# Reshaping a minibinder for a halobacterial output domain

The surface this binder covers has an exposed β-strand edge, a neighboring patch of hydrophobic side chains, and a rim rich in acidic residues. It belongs to a halobacterial output domain-containing protein from Natrialbaceae.

Target sequence: MDDCSTYSESVHHHYDWATTEPSMAIIGAIASLEEVTPADLSTTLDNTLYDYVDPEALDALVTADSRLVISFSIADYGVRITEDGLTIRYD

The starting 72-residue minibinder: QEREDISFSGELPYISKDGREGYIYFYATLRSSDSPEVLENLKRLFFRLASDPEGRREAERFLEELEEALRQ

Here is the predicted structure of the unmutated complex.
Amino acid sequence: MDDCSTYSESVHHHYDWATTEPSMAIIGAIASLEEVTPADLSTTLDNTLYDYVDPEALDALVTADSRLVISFSIADYGVRITEDGLTIRYD
Amino acid sequence: QEREDISFSGELPYISKDGREGYIYFYATLRSSDSPEVLENLKRLFFRLASDPEGRREAERFLEELEEALRQ
Repeated sequence: MDDCSTYSESVHHHYDWATTEPSMAIIGAIASLEEVTPADLSTTLDNTLYDYVDPEALDALVTADSRLVISFSIADYGVRITEDGLTIRYD
Repeated sequence: QEREDISFSGELPYISKDGREGYIYFYATLRSSDSPEVLENLKRLFFRLASDPEGRREAERFLEELEEALRQ
């Protein structure tokens, strides 16, 4: 085993943050990775998501007229948000 | 032209609610007209991510330094 890094699995999504809430985009992206509907993940993950991140604060930061790149972890997922999209890494 | 944008970055370690170690990284270009709202929302974001008092105190220190820098 010469490479223990496994985070090459990531999903890139392009979003217009003026029309899509970043918090909902995260739910959709993670649901796709889990191969479940957003409703199923949103019910469970809403409790988990709100334990890890304040969705109103996140949405306000990303939609503000400031240029922001932010990365953080939600459970086993790495999340990166940029001006034009979202990257989810599963590890 | 006066200074309109100030770029900042930060990386803060934390312990999440389920005990996992994490880091929050951000890079932001802030405008003075948005600075108070952005600072408050950054604080809310950091405080929810970090469950540990030390992580929260470090986030407060960072935000105070950022706020001071923005006043200049």

The binder's second strand pairs with the target's backbone at Arg67, Val69 and Ser71, while its first helix lies across the target's Val53, Leu61, Ile70 and Phe72. Every structure and binding outcome here is computed, and nothing has been measured. Each round applies its swaps to the best design so far.

## Round 1: D5L+Y14R+R44Q

Could D5L+Y14R+R44Q cost the binder some of its grip?

Result: Yes, the predicted grip loosens sharply.

In the starting binder, Asp5 forms a salt bridge with target Arg67, Tyr14 hydrogen-bonds to the backbone of target Ser73, and Arg44 rests on target Ala57. The variant has no reliable modelled placement, so the damage cannot be traced to one swap.

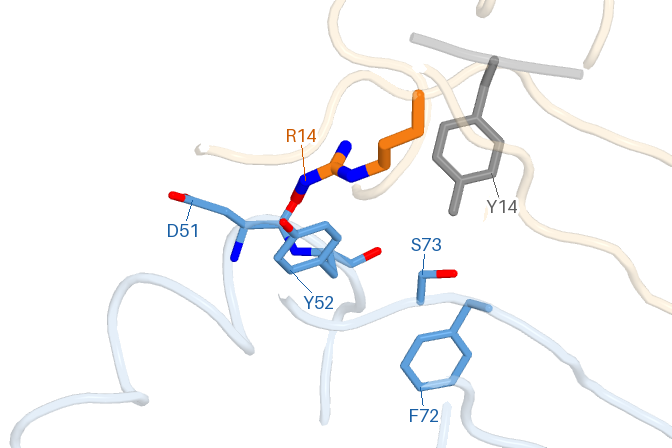
Y14R near target Tyr52 and Ser73, with the old side chain gray, the new one orange and target residues blue. Only one of the repeated predictions is pictured each time, with dashes for its possible hydrogen bonds; only those that persist from model to model count as bonds in the text.

## Round 2: Y27F+R48Q+L49Q

Is Y27F+R48Q+L49Q an improvement over the starting design?

Result: No, predicted binding takes a large step backward.

Binder Tyr27 pairs through its backbone, which phenylalanine could also do. The glutamines are likelier culprits: one removes binder Arg48's charge near target Asp54, and the other puts a polar group where binder Leu49 meets target Phe72. No convincing complex emerges.

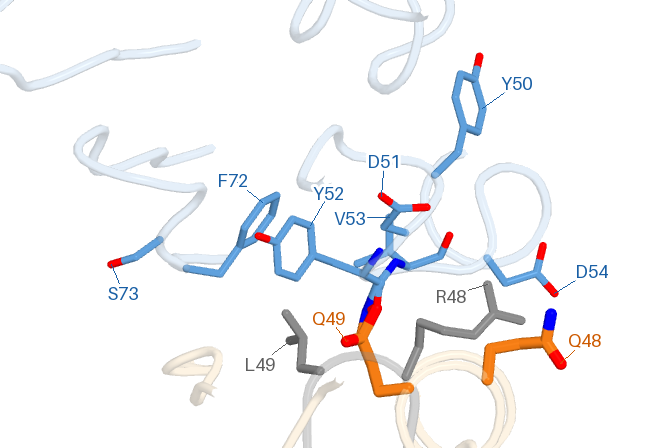
R48Q+L49Q beside target Tyr50, Asp54 and Phe72.

## Round 3: D18R+D34E+L45F

Would D18R+D34E+L45F be preferred for engaging the target?

Result: No, the starting design is predicted to bind far better.

Before the swaps, binder Asp18 hydrogen-bonds to target Tyr52, binder Asp34 sits near the like-charged target Asp65, and binder Leu45 nestles among target Val53, Leu61 and Ile70. The variant cannot be placed with confidence, and the three effects cannot be separated.

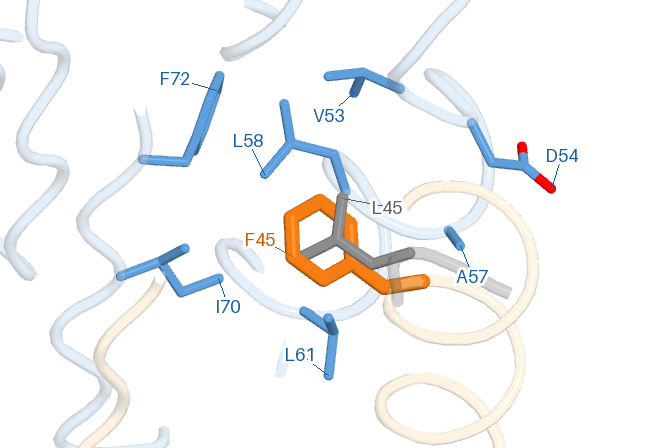
L45F among target Val53, Leu61, Ile70 and Phe72.

## Round 4: V38I+L49K

Could V38I+L49K weaken the binder's hold?

Result: Yes, the modelled hold is much weaker.

V38I is a modest change against target Leu61, whereas L49K brings a charge to target Phe72. The cost of burying that charge may explain why no dependable complex appears.

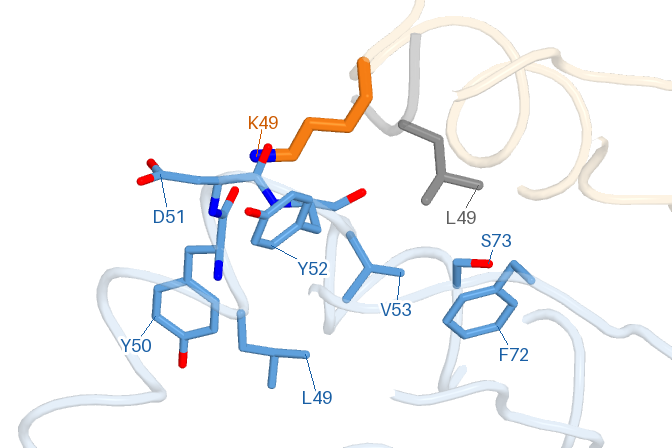
L49K, overlaid on the earlier design's pose, near target Tyr52, Val53 and Phe72.

## Round 5: R20M+A28F

Does R20M+A28F improve on the starting design?

Result: No, it is a major setback for predicted binding.

Methionine cannot keep binder Arg20's salt bridge to target Asp76. Binder Ala28 only grazes target Arg67 and Leu68, and a ring there might crowd the paired strands. Either could explain the variant's uncertain placement.

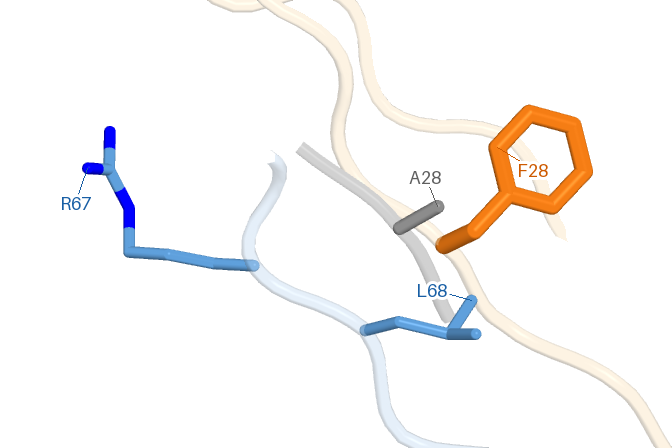
A28F, overlaid on the earlier design's pose, beside target Arg67 and Leu68.

## Round 6: Y27R+T29I

Would Y27R+T29I be preferred over the starting design?

Result: Yes, it is predicted to bind better.

Both positions keep their backbone hydrogen bonds. Binder Arg27 now also leans on target Val69, and binder Ile29 lies against target Arg67 as threonine did. The added contact and isoleucine's liking for strands may outweigh a lost hydrogen bond from binder Arg20 to target Ala75. Both swaps carry forward.

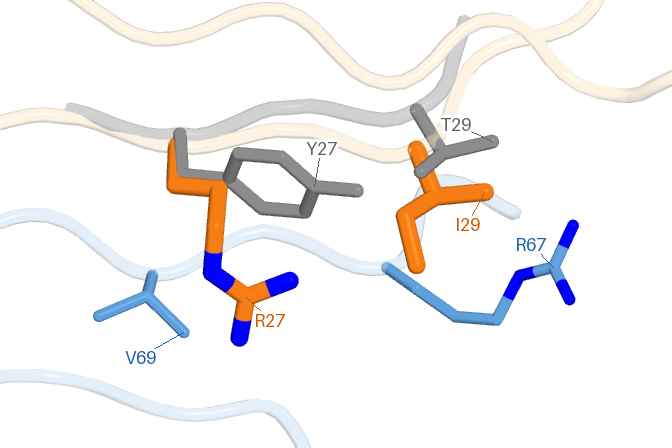
Y27R+T29I alongside target Arg67 and Val69.

## Round 7: K17P+L45F

Could K17P+L45F cost the binder some grip?

Result: Yes, the predicted grip loosens.

Binder Phe45 keeps leucine's contacts and adds target Val53 and Phe72. Binder Pro17 meets target Asp51 and Tyr52, where lysine only brushed the former. These gains don't explain the decline, though proline may strain its loop.

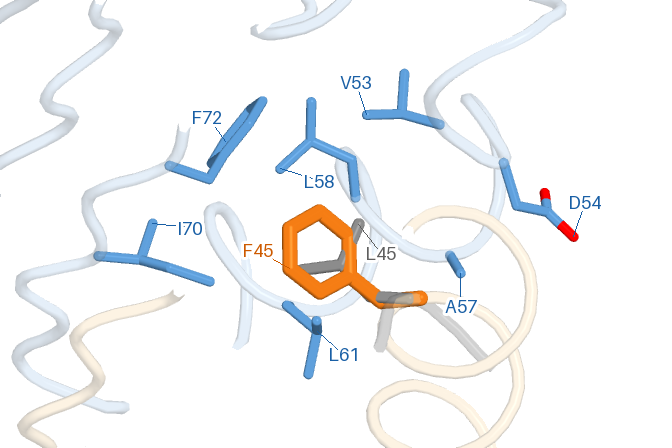
L45F facing target Val53, Leu58 and Phe72.

## Round 8: S35G+L45F

Is S35G+L45F an improvement over the best design so far?

Result: No, predicted binding is on par.

Binder position 35 makes no lasting target contact either way, while binder Phe45 again reaches target Phe72. The ring seems tolerated, which points toward proline as the trouble in round 7. Neither swap is kept from this round.

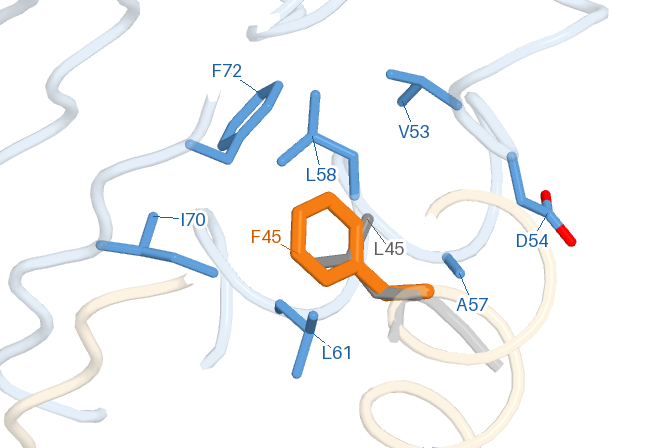
L45F near target Leu58, Leu61, Ile70 and Phe72.

## Round 9: K17P+L45F+R48K

Would K17P+L45F+R48K be the preferred binder?

Result: No, the best design so far is expected to bind better.

Binder Lys48 keeps arginine's hydrogen bond to the backbone of target Tyr50 but loses the salt bridge to target Asp54. K17P+L45F already fares worse without it, so lysine need not be responsible.

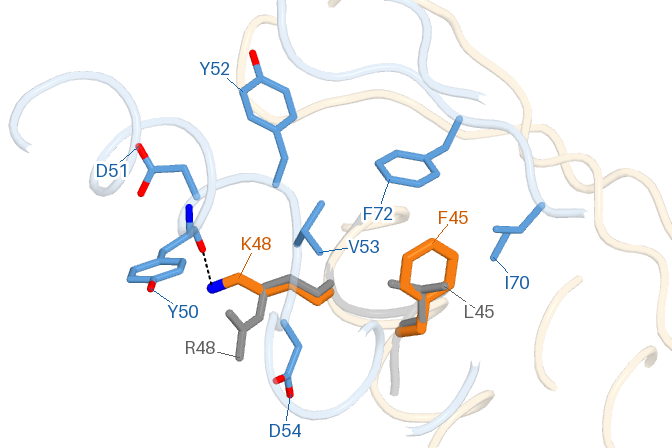
L45F+R48K near target Tyr50, Asp54 and Phe72.

## Round 10: R27Y+L49K

Could R27Y+L49K loosen the binder's grip?

Result: Yes, the computed grip is far looser.

R27Y restores a residue that the starting binder accommodates. Suspicion for the lack of a credible complex therefore falls mainly on L49K, which again replaces the leucine against target Phe72 with a charge.

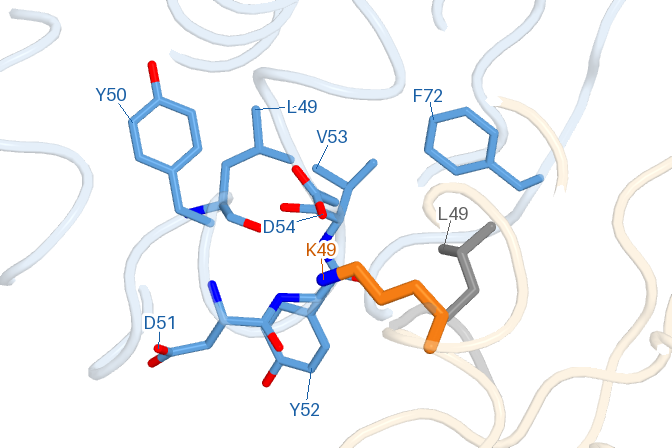
L49K, overlaid on the earlier design's pose, by target Tyr52 and Phe72.

## Round 11: N41L+R48E

Is N41L+R48E a step forward for binding?

Result: No, it is predicted to be a long step back.

N41L alters a contact with target Ala57 and Leu61. R48E turns the salt-bridge partner of target Asp54 into another acid, also near target Asp51. Repulsion is a plausible cause, though there is no trustworthy complex to inspect.

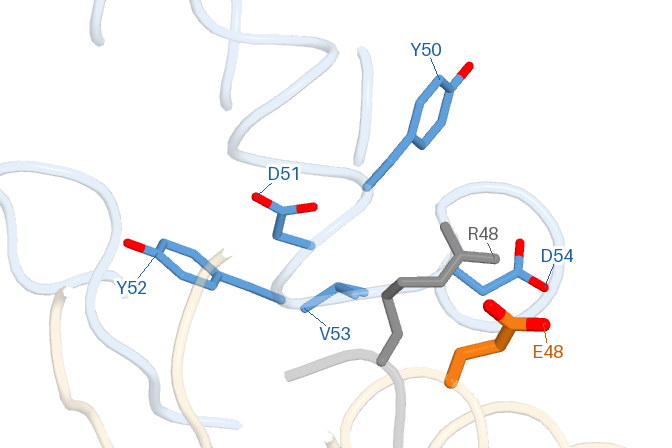
R48E beside target Tyr50, Asp51 and Asp54.

## Round 12: I29Q+L49Y

Would I29Q+L49Y be favored for engaging the target?

Result: No, the best design so far binds far better in the predictions.

I29Q removes a branched side chain beside target Arg67. L49Y brings a larger, hydroxyl-tipped ring to target Phe72, where it may not fit. The variant finds no well-defined seat.

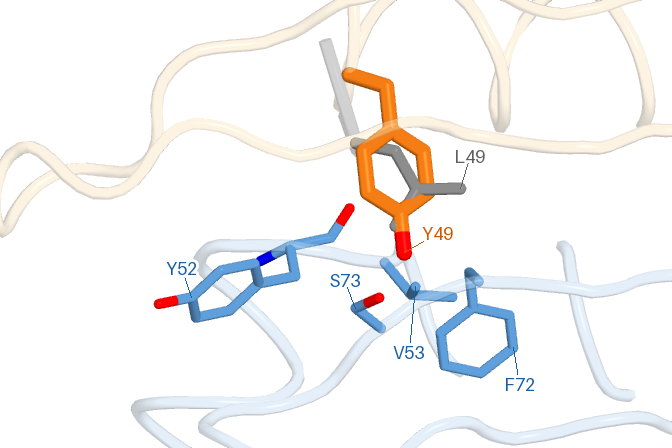
L49Y near target Tyr52, Val53 and Phe72.

## Round 13: K17P+G22Q+R71A

Could K17P+G22Q+R71A cost the binder some of its hold?

Result: Yes, the predicted hold weakens greatly.

Binder Gln22 gains a hydrogen bond to target Ser73, binder Pro17 touches target Asp51 and Tyr52, and binder position 71 stays off the interface. But the binder's Asp18, Arg20 and Leu49 lose their packing against target Tyr52, Ala75 and Phe72, respectively, suggesting that this end of the interface shifts.

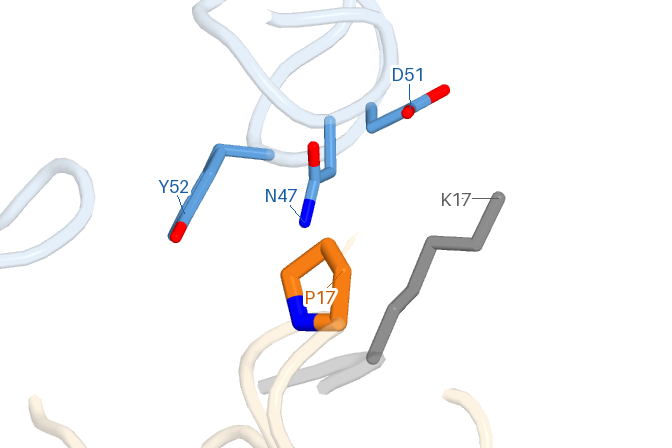
K17P near target Asn47, Asp51 and Tyr52.

## Round 14: D18S+Y25F

Does D18S+Y25F improve on the best design so far?

Result: No, predicted binding falls a long way.

Serine may be too short to reproduce binder Asp18's hydrogen bond to target Tyr52. Binder Tyr25, which lies on target Val69 and pairs with target Ser71, loses only a hydroxyl. Together, these small changes leave the binding arrangement unresolved.

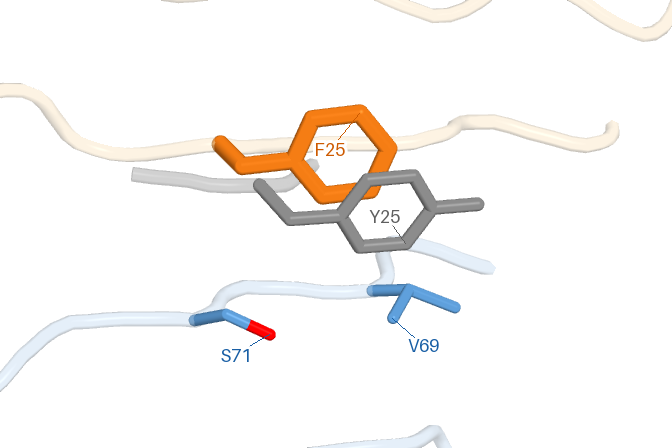
Y25F beside target Val69 and Ser71.

## Round 15: I24Q+Y25S

Would I24Q+Y25S be the better choice?

Result: No, the best design so far is predicted to bind much better.

Binder Ile24 only skims target Ser71, while Y25S removes the ring covering target Val69. No reliable complex results, perhaps because losing two strand-favoring residues unsettles the pairing strand.

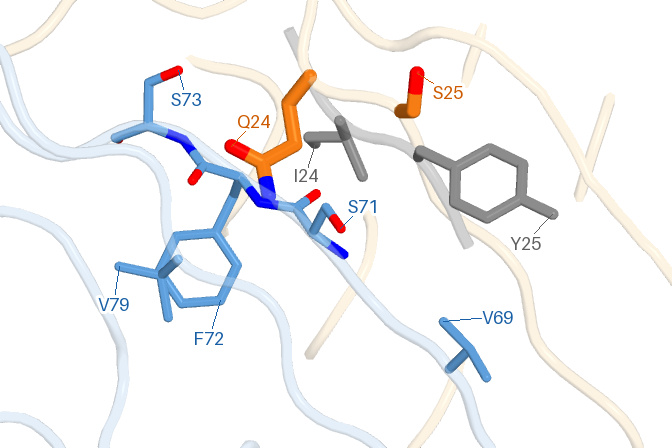
I24Q+Y25S, overlaid on the earlier design's pose, near target Val69, Ser71 and Phe72.

## Round 16: S16D+K43R+R48K

Could S16D+K43R+R48K cost the binder some grip?

Result: No, the predicted grip stays about the same.

Binder Asp16 makes fuller contact with target Tyr52 than serine did, and binder position 43 stays clear of the target. Binder Lys48 again keeps the bond to target Tyr50 without the salt bridge to target Asp54, so lysine seems acceptable in this company. The swaps are not kept.

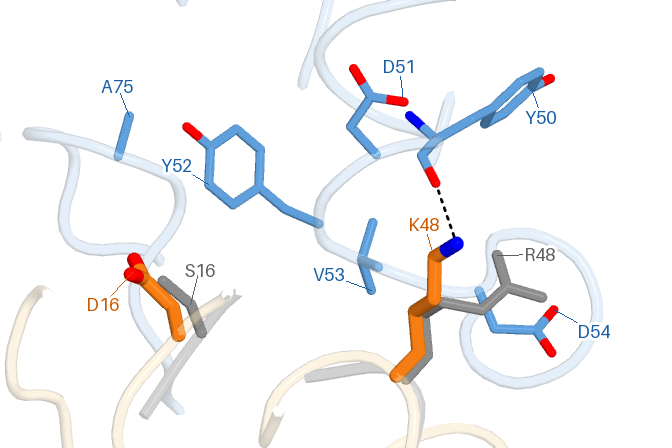
S16D+R48K near target Tyr50, Tyr52 and Asp54.

## Round 17: Y25R+F26W+R27A

Is Y25R+F26W+R27A an improvement?

Result: No, modelled binding is far worse.

The swaps replace both binder side chains resting on target Val69 and enlarge the one against target Ile70. The variant has no clear placement, suggesting that backbone pairing needs suitable side chains around it.

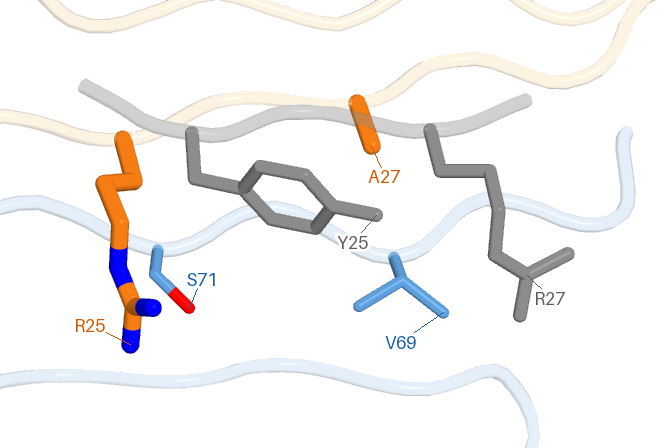
Y25R+R27A, overlaid on the earlier design's pose, beside target Val69 and Ser71.

## Round 18: L30N+L42W+L45F

Would L30N+L42W+L45F be preferred over the best design so far?

Result: Yes, it is predicted to bind better.

Where binder Leu42 met target Leu61, tryptophan also reaches target Leu68 and Ile70. Binder Phe45 trades target Leu58 for Val53 and Phe72, and binder Asn30 makes no lasting contact. Nearby, binder Phe26 leaves target Ile70, and binder Ile29 moves its backbone hydrogen bond from target Arg67 to Asp65.

Fuller coverage of the hydrophobic patch probably helps, although no swap is tested alone. All three are kept.

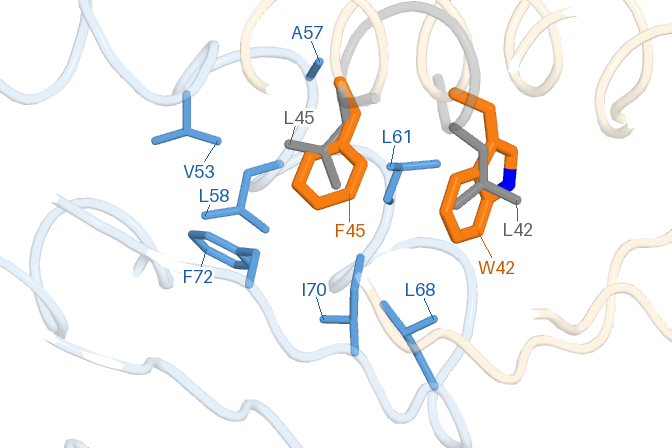
L42W+L45F against target Val53, Leu61, Leu68, Ile70 and Phe72.

## The resulting design: Y27R+T29I+L30N+L42W+L45F

The best design overall combines rounds 6 and 18. It has a confidently modelled interface and is predicted to bind far better than the start.

Final sequence: QEREDISFSGELPYISKDGREGYIYFRAINRSSDSPEVLENWKRFFFRLASDPEGRREAERFLEELEEALRQ

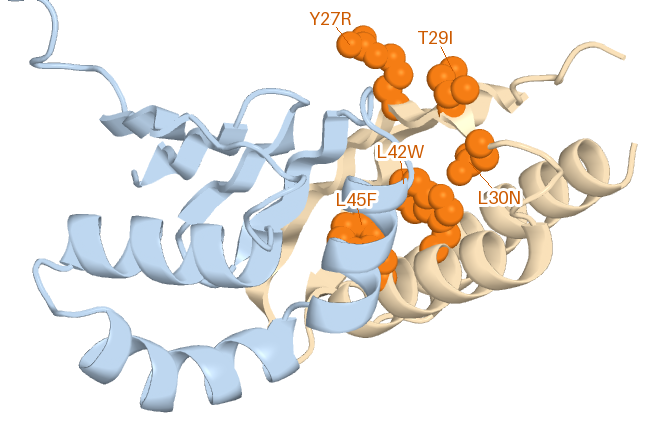
The final complex, with the target pale blue, the binder pale orange and side chains that differ from the start as orange spheres.

## What this target wants

Because the swaps come in groups, preferences at single positions are inferences. Along the target's strand edge, the predictions favor backbone hydrogen bonds from binder Tyr25, Arg27 and Ile29, with the first two side chains long enough to cover target Val69.

Over the hydrophobic patch, they favor large aromatics together at binder positions 42 and 45, and leucine at 49 against target Phe72. At the rim, they favor positive charges at binder positions 20 and 48, facing target Asp76 and Asp54, and hydrogen bonds from binder Tyr14 and Asp18.

The binder changes to avoid, going by the predictions, are glutamine, lysine or tyrosine at 49, loss of the positive charge at 48, proline at 17, replacement of Asp18, and stripping hydrophobic side chains from the pairing strand.